Engineer: This site on the bacterial ribonuclease VapC sets a tryptophan and small hydrophobic residues among arginines and acidic side chains. A binder has to cover the greasy surface while accommodating both kinds of charge.

The target sequence is: MSGRAFVDTNVLVYAHDRGAGEKNARARELVARLWRERTGVVSTQVLQELYVNVRRKASAPVSAPEARALVEDYLAWPLVVNDGATILQAVAIEERFGLSFWDALVVASAQEAGVEILWSEDLNDGQAYGSVVVRNPFRD

The starting minibinder, 67 residues long, is: MSPEDEREYRRDMEVLLRRAERRYARYGLADVEAVEAIVAIRAFLDDPSEDFHLEILRRYFFYLMFN

In silico complex, binder last:
């Protein structure tokens, strides 16, 4: 067991969204722990979505140069590259579990990384996808 | 400290140094925290240790990563 955890996009967005209140504080604590322990994992999809969402969907949006800097920073984490095999795995997950394709791609990436934990607000807390278990950092 | 640990600690410091240098480029000496962080990180890079790595993270990580 590596103790590694995959981090969904909105957790990172909240960590860098100064307007997100208690979710900003909770996401910052989790992300800081993952940096300190070297246990965080992301994917190309997560970094692409991070760039777009911190600019467009955050309560206190960041500039494009600042969003680029965040992507550069998180490239220091292990990165799942979403290639053709990952895409087809996501298609199968979408069909099997009824997730949106983009949520299924997050799950596929977490499975490919071999993590036990997927940190996500949008997926159901406690839901298992194979050996990967979803945890919502904003609950309890 | 193992070579693998040193490589990872240096990677952490490169991320923090980049952020501190961006703040310095924008705010100059007025950003005392960024200036202190640059000095500390460069000292770490000259003489790395696990304890110094932890000290830098404790003192500067939240400021540099989230502000």
């Amino acid at each position: 067991m590596s103790g590694r955890a995959f981090v969904d996009t909105n957790v990172l967005v909240y960590a860098h969204d100064r307007g997100a209140g208690e979710k900003n504080a909770r996401a910052r604590e989790l992300v800081a722990r993952l940096w300190r322990e070297r246990t965080g994992v992301v994917s190309t999809q997560v970094l692409q979505e991070l760039y777009v969402n911190v600019r467009r969907k955050a309560s206190a949006p960041v500039s494009a140069p600042e969003a680029r800097a965040l992507v550069e920073d998180y490239l220091a984490w292990p990165l799942v590259v979403n290639d053709g095999a990952t895409i087809l795995q996501a298609v199968a997950i979408e069909e099997r579990f009824g997730l949106s394709f983009w949520d299924a791609l997050v799950v596929a990436s977490a499975q490919e990384a071999g993590v036990e934990i997927l940190w996500s607000e949008d997926l159901n807390d406690g839901q298992a996808y194979g050996s990967v278990v979803v945890r919502n950092p904003f609950r309890d | 400290m193992s070579p693998e640990d040193e490589r990872e600690y240096r990677r952490d410091m490169e991320v923090l140094l980049r952020r501190a240098e961006r703040r310095y480029a924008r705010y100059g000496l007025a950003d005392v925290e960024a200036v202190e962080a640059i000095v500390a990180i460069r000292a770490f890079l000259d003489d790395p240790s696990e304890d110094f790595h932890l000290e830098i993270l404790r003192r500067y990580f939240f400021y540099l990563m989230f502000n």

Analyst: Every structure here is computed rather than measured, as is every gain, loss or tie. Binder helix 1 pairs charges with target R38 and D73, while helix 3 lays hydrophobic side chains across target A15, H16, R28, V31, A32 and W35. Each mutant is compared with the incumbent, the best design so far.

Engineer: What would you expect R19W, in helix 1, to do to binding, if anything?

Analyst: Probably weaken it. Binder R19 rests against target D73 and forms a salt bridge with it. Tryptophan cannot supply that charge, which may be why the mutant has no reliably predicted pose. The start remains the incumbent.

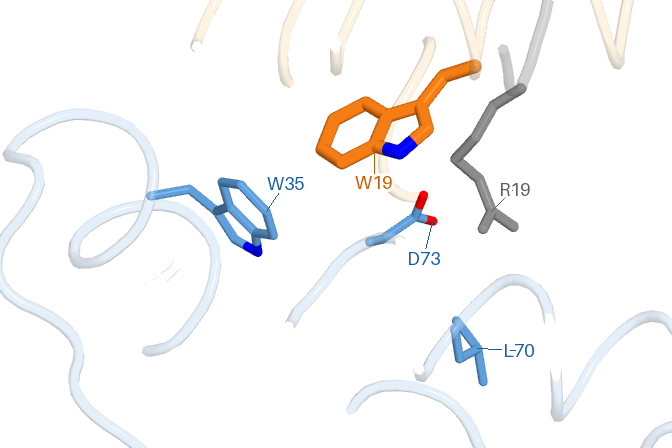
R19W near target W35, L70 and D73, with the old side chain gray, the new one orange and target residues blue. Each close-up shows one of several predicted models, with close polar atoms joined by dashes; the text follows the consensus of the predictions, so the two can differ.

Engineer: Is H53F, in helix 3, bad news for binding?

Analyst: No, the prediction is neutral. Histidine and phenylalanine both only graze target R38, so there seems little to gain or lose. The incumbent stays.

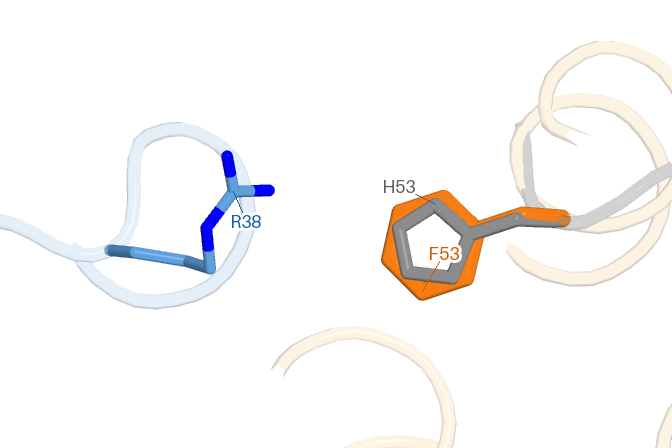
H53F beside target R38.

Engineer: Would L57F, a turn further along, make a stronger or a weaker candidate?

Analyst: Much stronger, by prediction. Leucine has no consistent contact, whereas phenylalanine lies against target W35 and R36. The larger ring plausibly spans a gap that leucine cannot. Binder N67 also gains a hydrogen bond to target R18. This mutant becomes the incumbent.

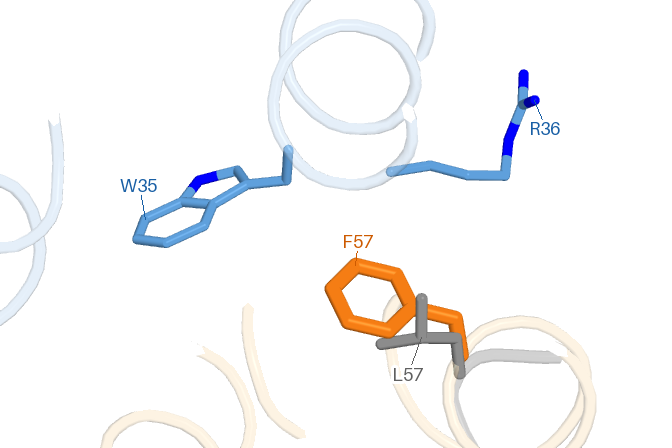
L57F with target W35 and R36.

Engineer: What should Y9Q+V15D, both in helix 1, do to binding strength?

Analyst: It is predicted to fall sharply, so neither is kept. In the incumbent, Y9 leans on target R38, and V15 on target W35 and D73. The mutant cannot be placed with confidence. An aspartate between an indole ring and another carboxylate looks costly, though the two replacements are not separated.

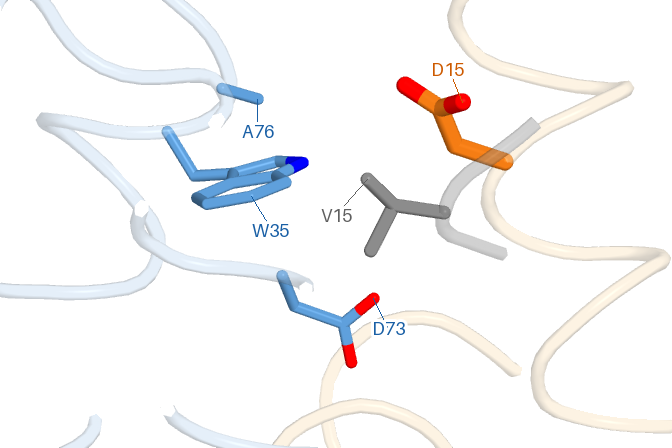
V15D with target W35, D73 and A76.

Engineer: Does F66D, near the end of helix 3, spell trouble?

Analyst: Yes, computed binding suffers badly. Binder F66 covers target A15, H16, R28 and V31, and its backbone hydrogen-bonds to target R18. With aspartate, no dependable pose emerges. Despite the nearby arginines, this patch appears to need a broad nonpolar surface. F66 stays.

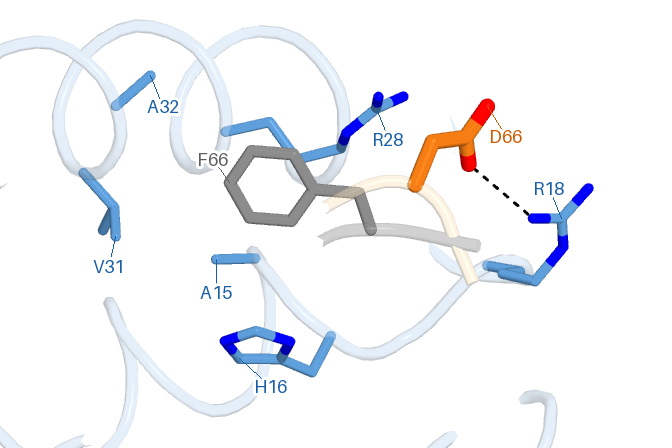
F66D among target A15, H16, R18, R28, V31 and A32.

Engineer: Is R11F, in helix 1, a stronger or a weaker candidate?

Analyst: Far weaker, as modelled, and it is dropped. Binder R11 lies against target A76 and hydrogen-bonds to its backbone, while phenylalanine makes no lasting contact. The rigid ring may be unable to follow the path of a flexible chain.

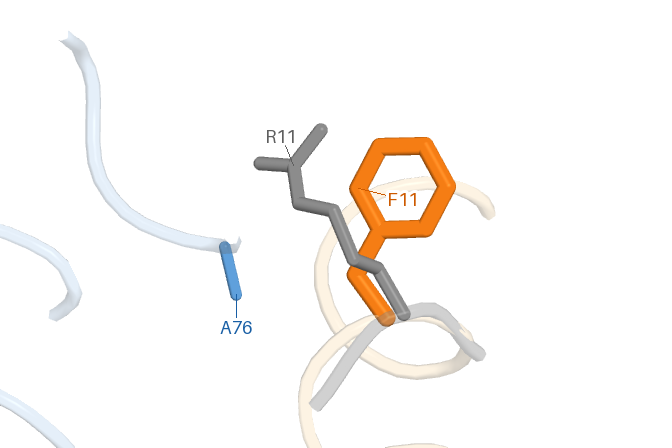
R11F beside target A76.

Engineer: What do you expect from H53F+R58D, both in helix 3?

Analyst: A large predicted gain, and both are carried forward. Binder R58 has no stable partner, but D58 forms a salt bridge with target R36, which F53 merely brushes. Binder L54 also settles against R36, while F66 loses target V31 and gains a backbone hydrogen bond to target R28. Since H53F alone is neutral in the starting design, the charge reversal is the likelier cause.

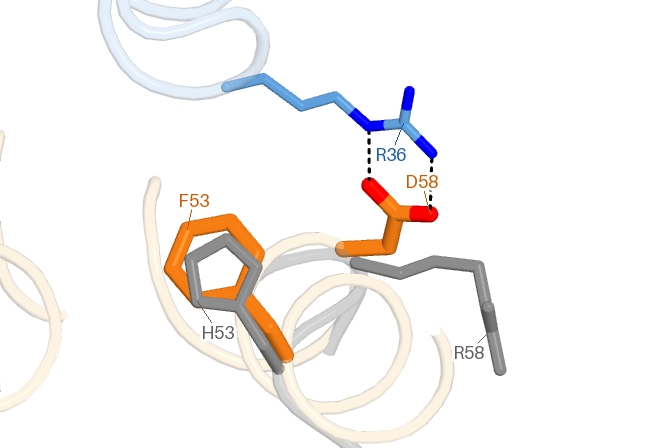
H53F+R58D with target R36.

Engineer: Is Y9A, in helix 1, bad news?

Analyst: No, good news: predicted binding rises, and A9 joins the incumbent. Alanine still touches target R38, but that arginine trades salt bridges with binder D5 and E8 for one with E50, and now meets D12 and F53. Removing the bulky ring may let it settle toward helix 3.

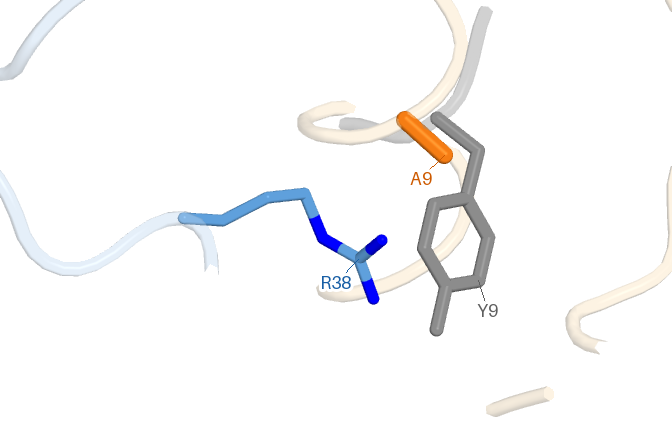
Y9A beside target R38.

Engineer: Would R22K, later in helix 1, be stronger or weaker?

Analyst: Neither; it is computed to be equivalent. Arginine here only skims target A69, whereas lysine pairs with target E66. The new salt bridge brings no evident benefit, perhaps because water competes for those charges. R22 stays.

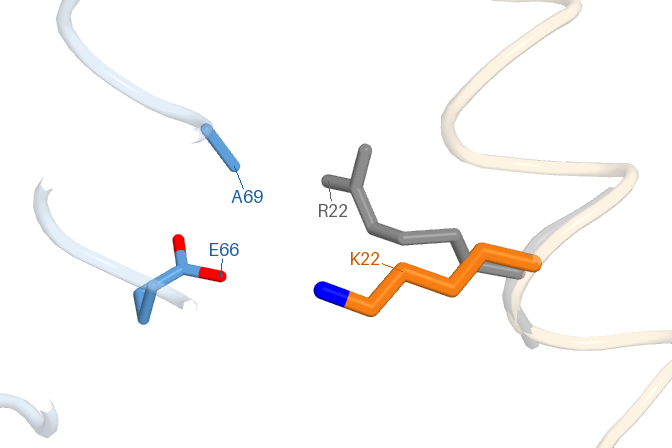
R22K with target E66 and A69.

Engineer: How should D12V+F66W, one in each contacting helix, affect binding?

Analyst: It is expected to strengthen, and both enter the incumbent. Valine touches target W35 and R38, as aspartate does, but may suit the indole better. Tryptophan keeps the contacts with target A15, H16 and R28, while its backbone hydrogen bond goes to R18 instead of R28. Binder E8 and R11 also gain packing against target R38 and A76, respectively. This pair alone cannot assign the credit.

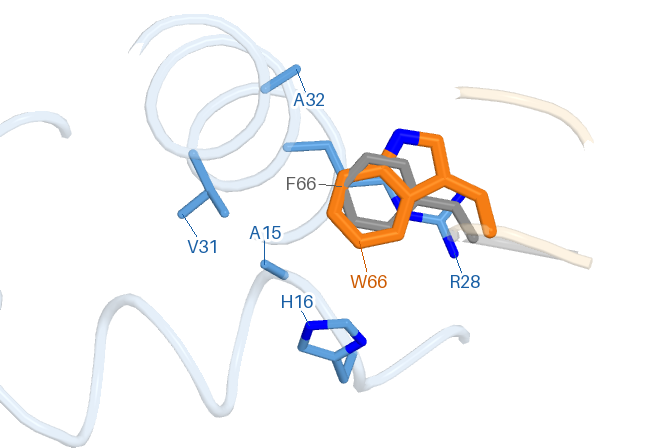
F66W among target A15, H16, R28, V31 and A32.

Engineer: Does D5E+W66F hurt?

Analyst: No, predicted binding holds level, and the incumbent stands. Either acid at binder position 5, early in helix 1, hardly reaches target R38. Phenylalanine covers the same residues as tryptophan, with the backbone hydrogen bond returning to target R28. This hints that D12V matters more in the previous pair.

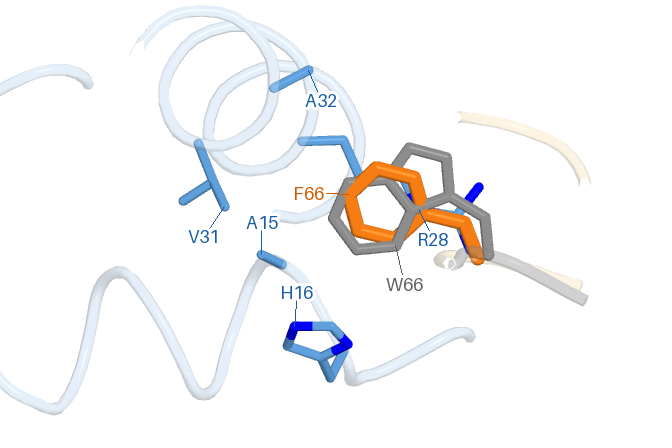
W66F among target A15, H16, R28, V31 and A32.

Engineer: Would L54W+F57D, in helix 3, give a stronger or a weaker candidate?

Analyst: Much weaker in the predictions, so it is set aside. Position 54 still meets target R36. D57 gains a salt bridge to R36 but gives up target W35. Binder R19 also loses its bridge to target E66, and M65 its contact with target H16. I suspect that charge cannot replace the aromatic packing, although W54 may share the blame.

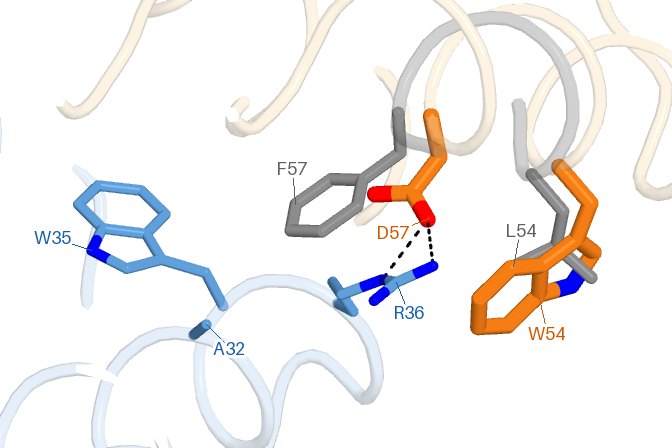
L54W+F57D with target A32, W35 and R36.

Engineer: What would Y63H+W66F, also in helix 3, do, if anything?

Analyst: Probably nothing to predicted binding, so neither is adopted. Position 63 has no regular target contact with either side chain. Both rings at 66 cover target A15, H16 and R28, with the same backbone hydrogen bond to R18. Again, either aromatic seems adequate.

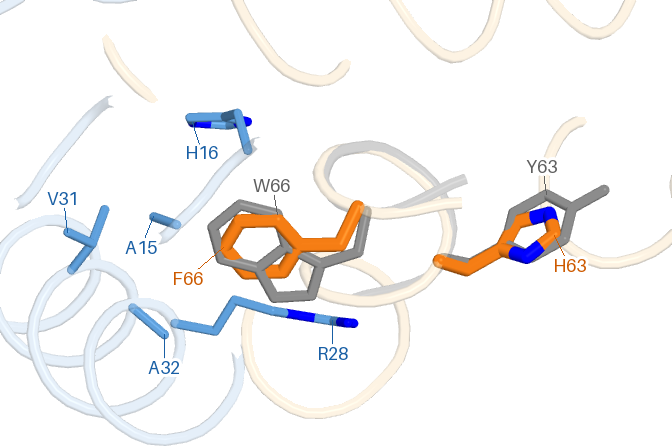
Y63H+W66F with target A15, H16, R28, V31 and A32.

Engineer: Is R19N+F57W bad news for binding?

Analyst: Yes, modelled binding suffers, and the incumbent holds. Binder R19 bridges to target E66 and D73, whereas asparagine offers only a hydrogen bond to D73. W57 keeps target R36 but exchanges W35 for A32, and binder D58 loses its bridge to R36. New hydrogen bonds from binder W66 to target H16 and the A15 backbone apparently fail to compensate. Either replacement could be responsible.

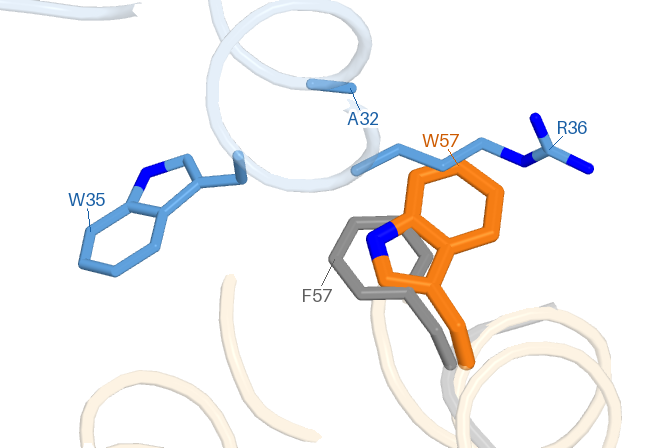
F57W with target A32, W35 and R36.

Engineer: Is L54Y stronger or weaker?

Analyst: Neither; the prediction is about the same, so leucine stays. Both side chains rest on target R36, and binder E8 loses its packing against target R38. The ring seems to add nothing useful.

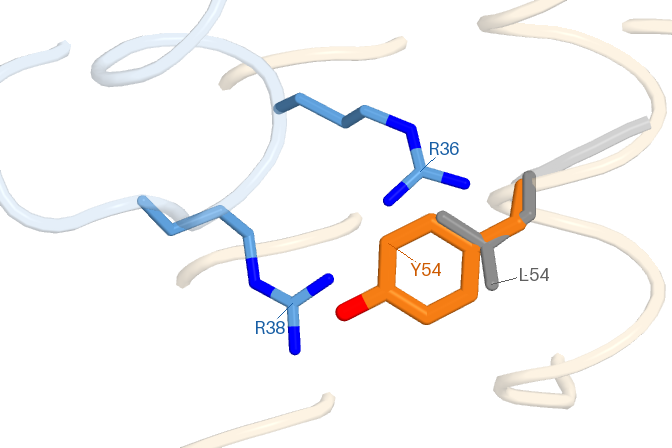
L54Y with target R36 and R38.

Engineer: What would you expect of R11M+F53Y?

Analyst: No real change in computed binding, and neither is kept. Methionine preserves the contact with target A76, suggesting that flexibility matters more than charge at binder position 11. Y53 retains target R38, adds packing against R36 and hydrogen-bonds to the backbones of W35 and R36. The contacts do not explain why those additions yield no gain.

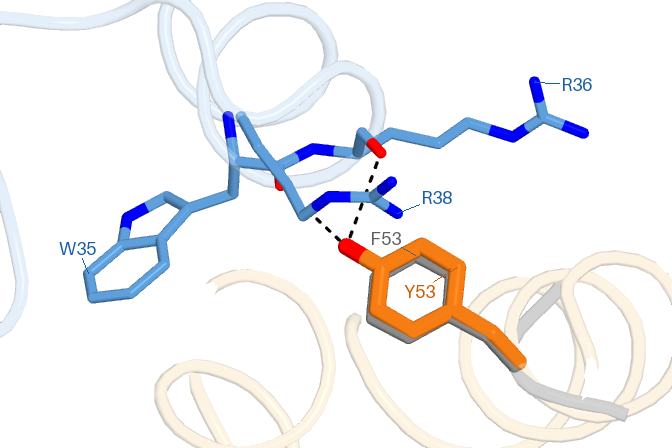
F53Y with target W35, R36 and R38.

Engineer: Which design ranks highest overall?

Analyst: The one carrying Y9A+D12V+H53F+L57F+R58D+F66W. It is predicted to bind far better than the start, with a confidently modelled interface.

Its sequence is: MSPEDEREARRVMEVLLRRAERRYARYGLADVEAVEAIVAIRAFLDDPSEDFFLEIFDRYFFYLMWN

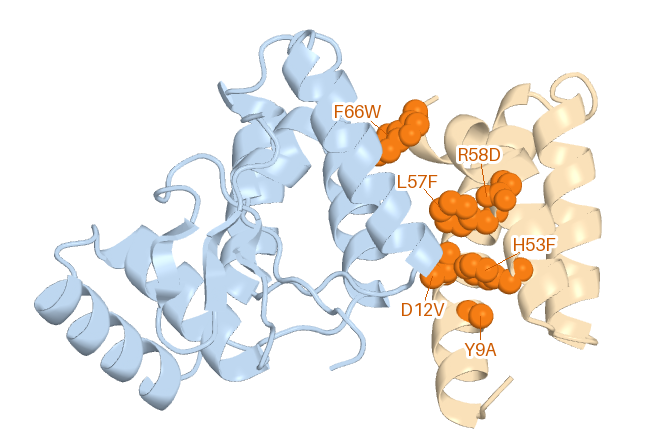
The final complex, with the target pale blue, the binder pale orange and side chains that differ from the start as orange spheres.

Engineer: What does this target want from a binder?

Analyst: The predictions favor a hydrophobic cover over target W35, supplied by binder V12, V15, F57, F61 and M65, with F61 and F62 against target A32. Phenylalanine at 57 has the clearest support. Binder position 66 needs a large nonpolar face against target A15, H16 and R28, and either phenylalanine or tryptophan serves.

Around that core, they favor complementary charges: binder R18 and R19 facing target D73, R19 also reaching target E66, D58 facing target R36, and E50 facing target R38. Binder position 9 does well small, and position 11 long and flexible.

They disfavor aspartate at 66, phenylalanine at 11 and tryptophan at 19. On the less certain evidence of paired replacements, they also discourage aspartate at 15 or 57, asparagine at 19 and tryptophan at 57. Salt bridges look most useful where they leave the hydrophobic cover intact.